# Replacing residues in a minibinder for a LysM protein

The target is a LysM peptidoglycan-binding domain-containing protein from Paenibacillaceae; the sequence used may be only one domain of it.

Target sequence: MNYIVQRGDTLYTISQRFGVPIDVIIRANRLRPPYVLYVGQPLYIPSTPSPNEVEEEGRIDRLERDVARLNERYSDLNRRVRNLEQRRRT

The binder has 91 residues and starts as: SGKPVSRSIPIKLSDGRTLYLEPEIEDGKTLIIVIDSRGRLLMILELEGDKFKIAKEDRPKLLTKEDKKEVLEYVNKNKDLFKKTAEKVSQ

Folding the sequences together gives this model.
Amino acid sequence: MNYIVQRGDTLYTISQRFGVPIDVIIRANRLRPPYVLYVGQPLYIPSTPSPNEVEEEGRIDRLERDVARLNERYSDLNRRVRNLEQRRRT
Amino acid sequence: SGKPVSRSIPIKLSDGRTLYLEPEIEDGKTLIIVIDSRGRLLMILELEGDKFKIAKEDRPKLLTKEDKKEVLEYVNKNKDLFKKTAEKVSQ
Repeated sequence: MNYIVQRGDTLYTISQRFGVPIDVIIRANRLRPPYVLYVGQPLYIPSTPSPNEVEEEGRIDRLERDVARLNERYSDLNRRVRNLEQRRRT
Repeated sequence: SGKPVSRSIPIKLSDGRTLYLEPEIEDGKTLIIVIDSRGRLLMILELEGDKFKIAKEDRPKLLTKEDKKEVLEYVNKNKDLFKKTAEKVSQ
């Protein structure tokens, strides 16, 4: 949504009012430090998660599944090594 | 208008987190609101004499003693910037 900065607003108060993280507001409006706001300034307040956040969650899920598969392979390989060690002793 | 209503000053902690420092004057007191990147209030600093000190802590588990030391050192090294900014953005 488009919001017009009011007297007394800060990035903190706007972030709290709309439930949107400060860094999301900064990126959506291409703000640069120092982050100065003026009365009457138009500010875009996003309400949808960024595509990068959605992609990052998906990458984490995939990595967790990959770790689980690697752990299964490690357990199987370890069992094979123990069997080979037993044969060598006989 | 050409008068700023607020100014957020970023600081990067040693662990890579960015905090936002928002100076203001309230009831004649010079304060700095310390906020994380998600907009959570972490603590409020107050100028007492010649040094900023922690006046309130809202989420103490999110800052270690070292994190608080980093913030206080930065703010106190740059007292004039924060005092002038607080005066400029306040009514």

The site on the target includes a strand from Tyr35 to Leu37, the loops flanking it, a loop from Gln6 to Thr10, and helical residues such as Tyr12, Ile22 and Asp23.

Every structure here is a model, and every statement about binding is a prediction drawn from a modeled interface, not a measurement. Each design makes one or two replacements in the parent sequence, the best binder so far, and is compared with it. The starting binder has no reliable placement on the target.

## Tyr20 to Trp

What does a larger aromatic ring do in the binder's second strand? Computed binding holds level. The binder is not reliably placed with either ring, and the parent sequence stays.

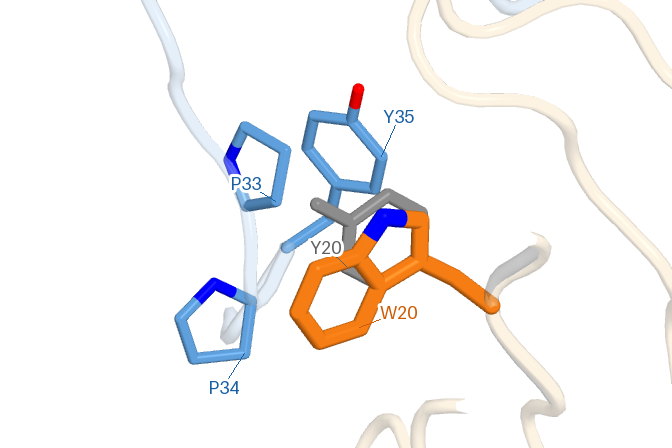
Tyr20 to Trp near target Pro33, Pro34 and Tyr35, with the old side chain gray, the new one orange and target residues blue. Here and below, any dashes link polar atoms that lie close in one sampled model; only those that persist from model to model count as bonds in the text.

## Glu22 to Tyr

What if an acid in that strand becomes aromatic? Computed binding is about the same. In the model, Tyr22 hydrogen-bonds to the backbone of target Pro34 and lies against target Tyr35, but these contacts bring no clear benefit, so Glu22 stays.

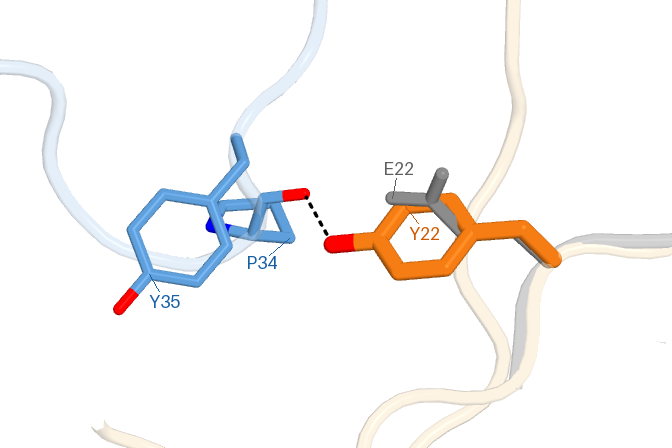
Glu22 to Tyr, with target Pro34 and Tyr35.

## Ser8 to Ala

Does removing a hydroxyl from the first strand matter? There is little change in computed binding. The binder's position remains uncertain, and Ser8 is kept.

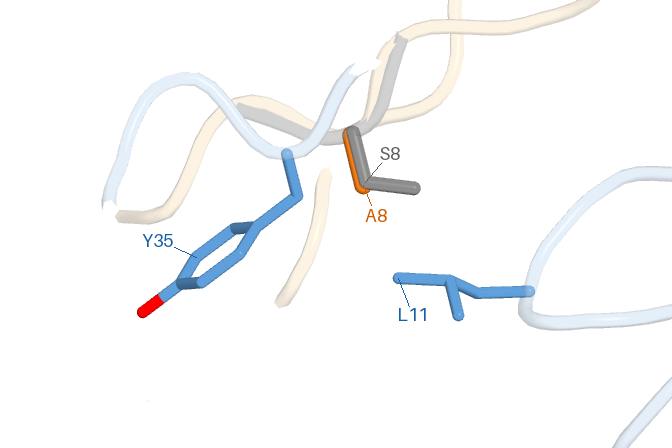
Ser8 to Ala, with target Leu11 and Tyr35.

## Tyr20 to Ala and Ile35 to Trp

What comes of shrinking a second-strand residue while enlarging a third-strand one? Computed binding goes down, and the pair is dropped. With no dependable model of the complex, neither replacement can be singled out.

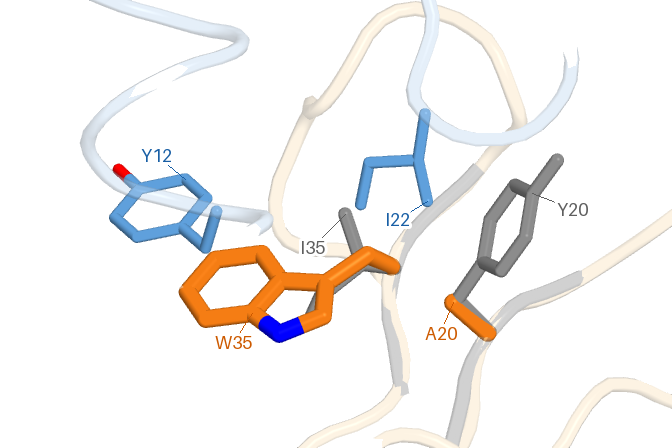
Tyr20 to Ala and Ile35 to Trp, with target Tyr12 and Ile22.

## Gly2 to Pro and Ser8 to Gly

How about a stiffer opening loop and a more flexible first strand? Computed binding scarcely moves. The binder still has no settled position, and neither replacement is kept.

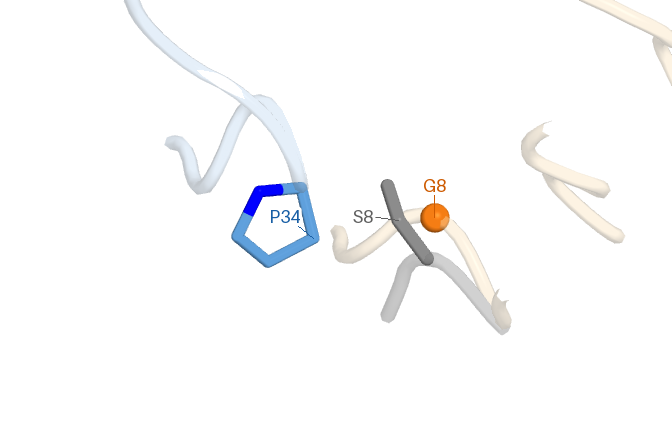
Ser8 to Gly, with target Pro34.

## Val5 to His and Ser8 to Met

What do two larger side chains do in the first strand? They leave computed binding roughly where it was. Again there are no trustworthy contacts to interpret, and the starting binder remains the parent sequence.

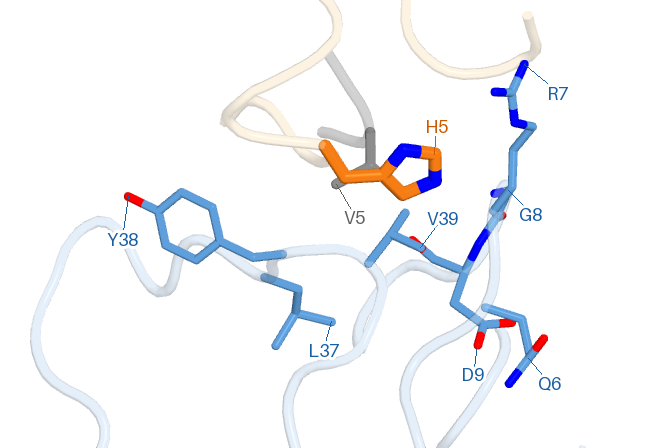
Val5 to His, with target Gln6 through Asp9 and Leu37 through Val39.

## Ile33 to Leu and Leu41 to Arg

What follows from reshaping a third-strand side chain and adding a charge to a loop? Computed binding goes up, and this design becomes the parent sequence. The binder now takes a defined position, with both Leu33 and Arg41 against target Tyr12.

Leucine offers a nonpolar surface to a tyrosine ring, while arginine can lay its long chain or flat, charged tip across one. Either could help, but they arrive together and their shares are unknown.

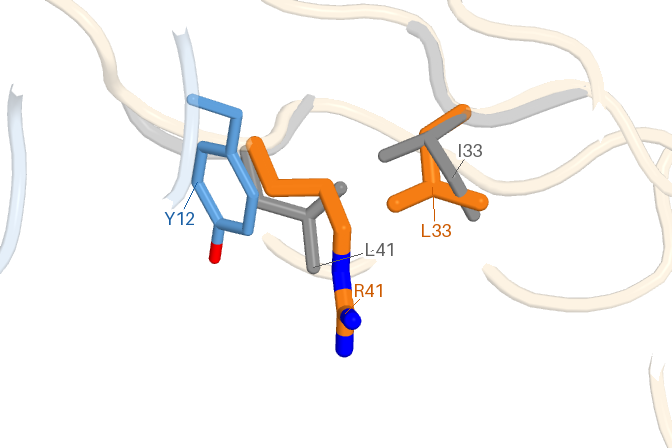
Ile33 to Leu and Leu41 to Arg, with target Tyr12.

## Gln91 to Glu

Does an acid at the binder's C-terminus make a difference? Computed binding is essentially unchanged. Gln91 only grazes target Arg7, and Glu91 makes no lasting contact despite its complementary charge. The replacement is left behind.

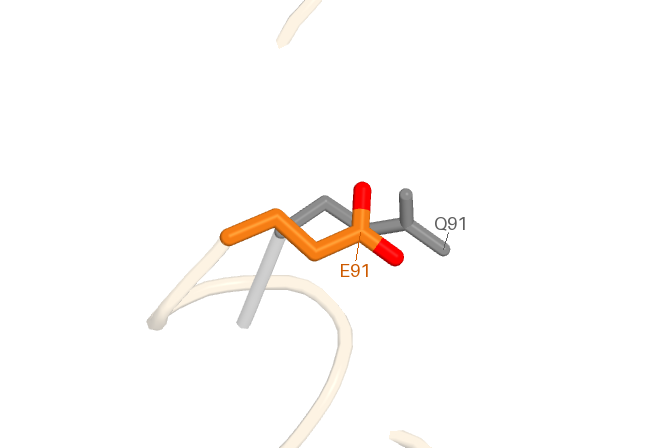
Gln91 to Glu, with no target residue close enough to draw.

## Arg7 to Glu

What happens when a first-strand charge is reversed? Computed binding rises sharply, and Glu7 joins the parent sequence. Old and new side chains both rest against target Pro34 and Val36, so the contacts do not explain the gain. Arginine's positive charge or bulk may be unwelcome here.

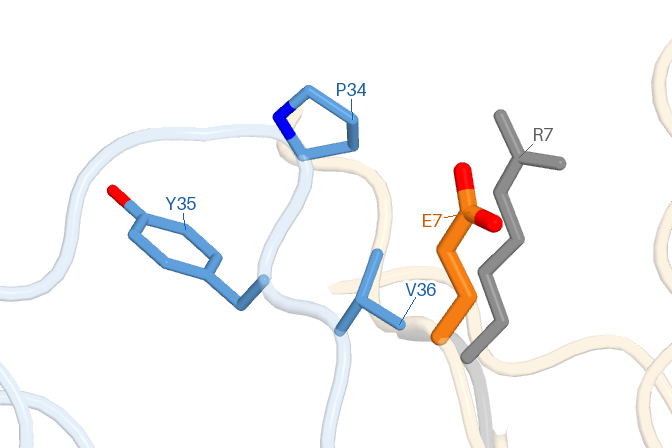
Arg7 to Glu, with target Pro34, Tyr35 and Val36.

## Glu22 to Ile

How does a branched, nonpolar side chain fare in the second strand? Computed binding falls, so Glu22 stays. In the parent sequence, Glu22 hydrogen-bonds to target Thr10 and to the backbone of target Tyr12, and also touches Tyr12.

Ile22 touches both residues but has no side-chain oxygen to accept those bonds, the likely cause of the loss. A new contact between binder Ile35 and target Ile22 does not make up for it.

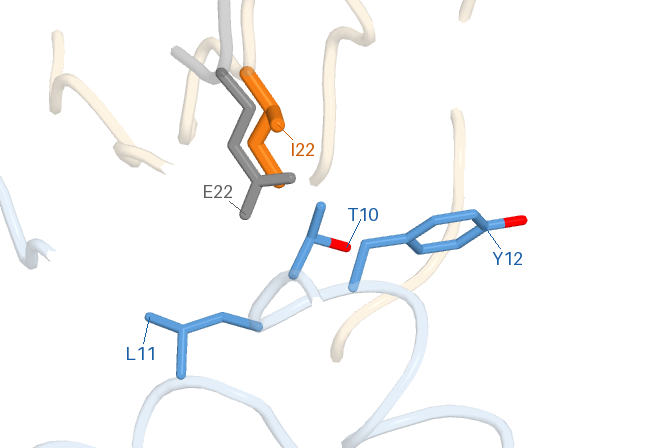
Binder Glu22 to Ile, with target Thr10, Leu11 and Tyr12.

## Ser8 to Met and Thr64 to Ser

What about a longer side chain in the first strand and a smaller one in a loop? Computed binding goes down, and both are discarded. Met8 keeps serine's backbone hydrogen bond and contact with target Tyr35, and also reaches target Leu11 and Ile22. Ser64 stays against target Glu72 but loses threonine's contact with target Ala68.

Elsewhere, binder Ser37 gains contact with target Asp23. Binder Glu22 comes to lie against target Thr10 but loses its hydrogen bond and contact with target Tyr12. Methionine may be crowding the interface, though the loop replacement cannot be ruled out.

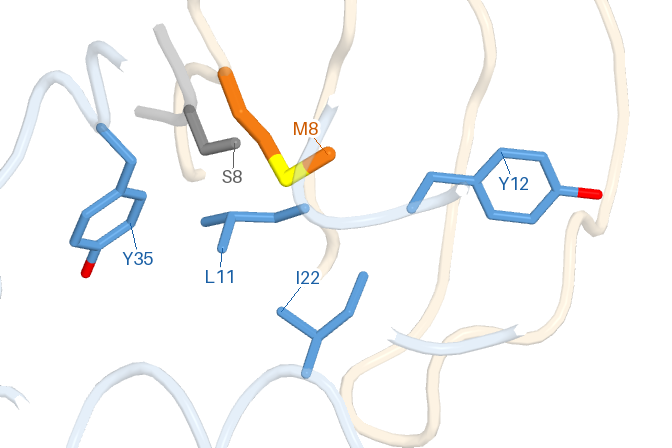
Ser8 to Met, with target Leu11, Tyr12, Ile22 and Tyr35.

## Glu7 to Met

What if this first-strand position carries no charge? Computed binding holds steady, and Glu7 stays. Methionine meets the same target residues, Pro34 and Val36. Since a neutral side chain does about as well as an acid, the earlier gain probably comes from removing arginine.

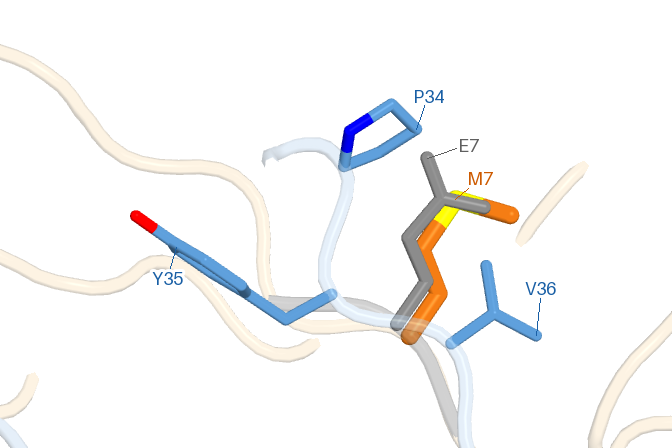
Glu7 to Met, with target Pro34, Tyr35 and Val36.

## Leu62 to Trp

What does a large ring do in this binder loop? It makes no appreciable difference to computed binding and is not kept. Trp62 lies against target Arg65 just as leucine does, and an added contact between binder Ile35 and target Ile22 brings no evident benefit.

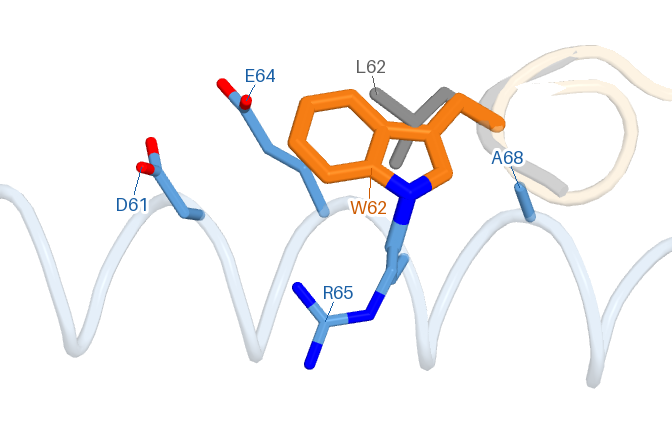
Leu62 to Trp, with target Asp61, Glu64, Arg65 and Ala68.

## Ser6 to Thr and Arg41 to Leu

What results from adding a methyl group in the first strand and returning a loop residue to leucine? Computed binding drops steeply, and the parent sequence stands. The binder can no longer be placed reliably.

In the parent sequence, Ser6 hydrogen-bonds to the backbone of target Asp9, touches target Thr10 and pairs its backbone with target Leu37, while Arg41 lies against target Tyr12. Threonine may be too bulky for that spot, leucine may serve Tyr12 poorly, or both.

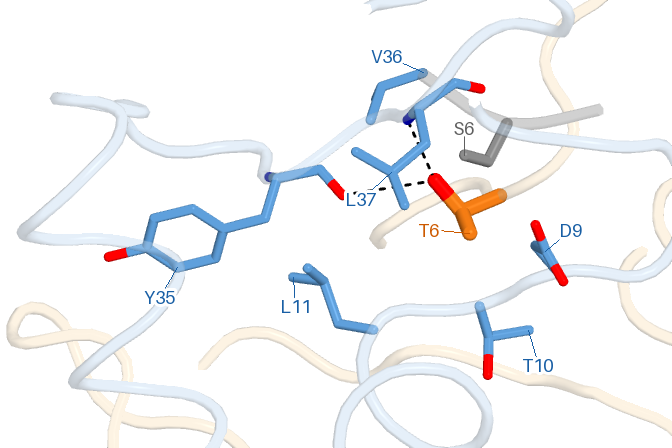
Ser6 to Thr, with target Asp9 through Leu11 and Tyr35 through Leu37.

## Val5 to Glu

How does an acid fare in place of a nonpolar first-strand residue? Computed binding goes up, and Glu5 is carried forward. Like valine, it pairs its backbone with target Leu37 and touches target Tyr38 and Val39. It gives up valine's packing against Leu37, but reaches target Arg7 and hydrogen-bonds to the backbone of target Gly8.

A long, acidic side chain plausibly suits this loop's backbone and nearby positive charge. Meanwhile, binder Leu62 and Thr64 lose their contacts with target Arg65, Ala68 and Glu72, suggesting that patch is dispensable.

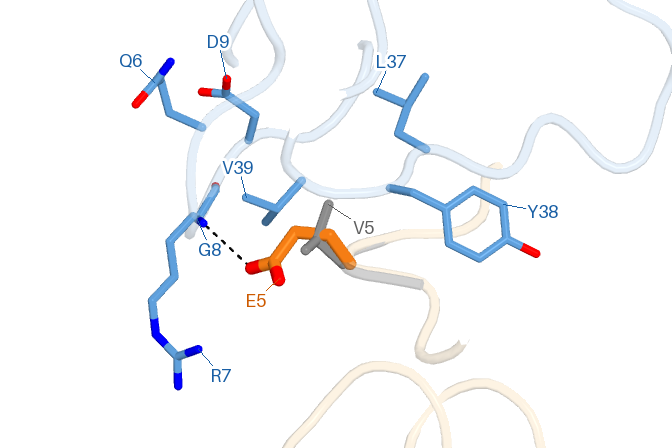
Val5 to Glu, with target Gln6 through Asp9 and Leu37 through Val39.

## Ser8 to Ala

Does this hydroxyl matter in the current parent sequence? Computed binding stays about level, and Ser8 remains. Alanine preserves both the backbone hydrogen bond and the contact with target Tyr35, neither of which seems to need the hydroxyl. Binder Glu22 gains a hydrogen bond to the backbone of target Leu11, without clear effect.

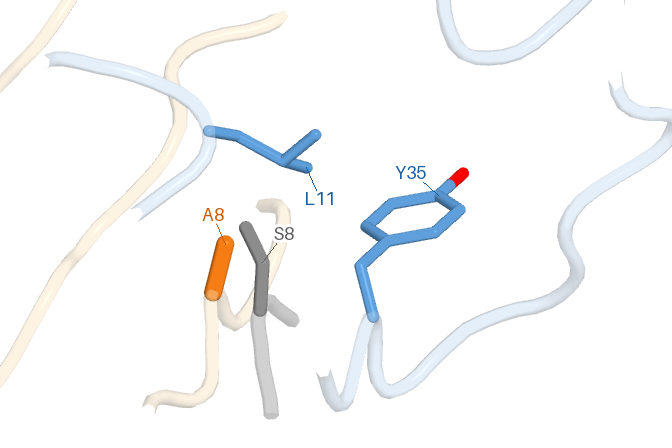
Ser8 to Ala, with target Leu11 and Tyr35.

## Pro10 to Arg

What if a compact ring in the first strand becomes long and charged? Computed binding declines, so Pro10 is retained. Proline sits against target Pro33 and Tyr35. Arginine keeps touching Tyr35 and adds a hydrogen bond to it, but leaves Pro33.

Binder Glu7 also loses target Pro34, and binder Ser8 and Tyr20 lose their packing against target Tyr35. The new bond apparently cannot offset a looser fit across this patch.

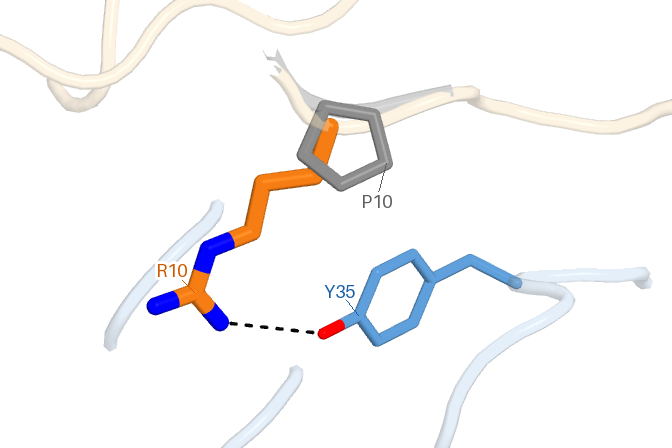
Pro10 to Arg, with target Tyr35.

## Glu22 to Leu

How does leucine compare with the second-strand acid? Computed binding goes down a long way, and Glu22 is kept. Leu22 touches only target Thr10, losing the hydrogen bonds to Thr10 and the Tyr12 backbone as well as the contact with Tyr12. Binder Leu62 and Thr64 regain their distant contacts, which do not compensate. As with isoleucine, the likely fault is a nonpolar group facing polar partners.

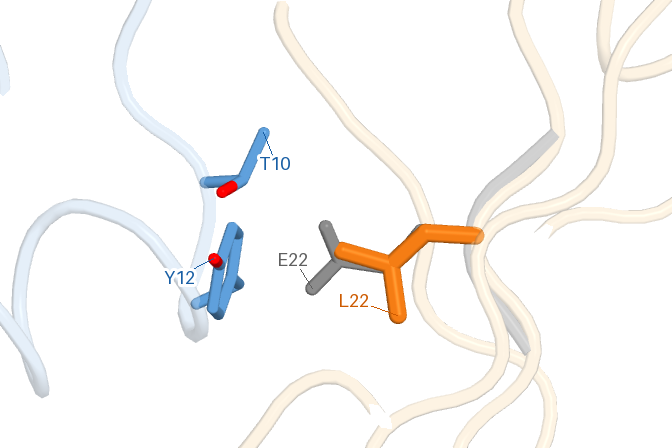
Glu22 to Leu, with target Thr10 and Tyr12.

## The resulting binder

The best design carries Val5 to Glu, Arg7 to Glu, Ile33 to Leu and Leu41 to Arg. Its computed binding is far above that of the starting binder, and its interface is modeled with confidence.

Final sequence: SGKPESESIPIKLSDGRTLYLEPEIEDGKTLILVIDSRGRRLMILELEGDKFKIAKEDRPKLLTKEDKKEVLEYVNKNKDLFKKTAEKVSQ

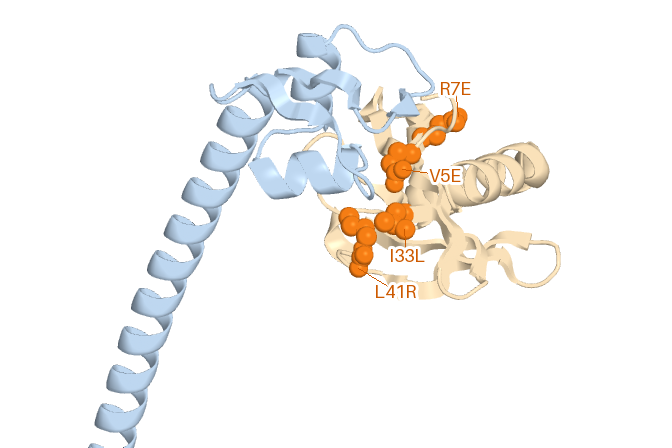
The final complex, with the target pale blue, the binder pale orange and the side chains that differ from the start as orange spheres.

## What this target wants

The predictions favor a binder strand running alongside the target's, with binder positions 5, 6 and 8 making backbone hydrogen bonds to target Leu37 and Tyr35. Along that strand they favor glutamate at 5, reaching the target's Arg7 and Gly8, and glutamate or methionine over arginine at 7. Serine or alanine suits 8, and proline fits better than arginine at 10. Serine is the safer choice at 6, although threonine there, like methionine at 8, fares worse only alongside another replacement.

Around target Tyr12, the predictions favor the hydrogen-bonding Glu22 of the binder, together with Leu33 and Arg41, whose separate roles remain unresolved. In the final model, binder Tyr20 touches target Ile22, Ile26 and Tyr35 and hydrogen-bonds to target Asp23. Binder Ile35 bridges target Tyr12 and Ile22, and binder Ser37 makes backbone hydrogen bonds with target Ile22 and Asp23. These are modeled contacts whose individual worth is not established.

The replacements tried at binder positions 62 and 91 offer no predicted gain. The predictions argue against arginine at 7 or 10, and against trading the hydrogen bonds of Glu22 for a nonpolar side chain.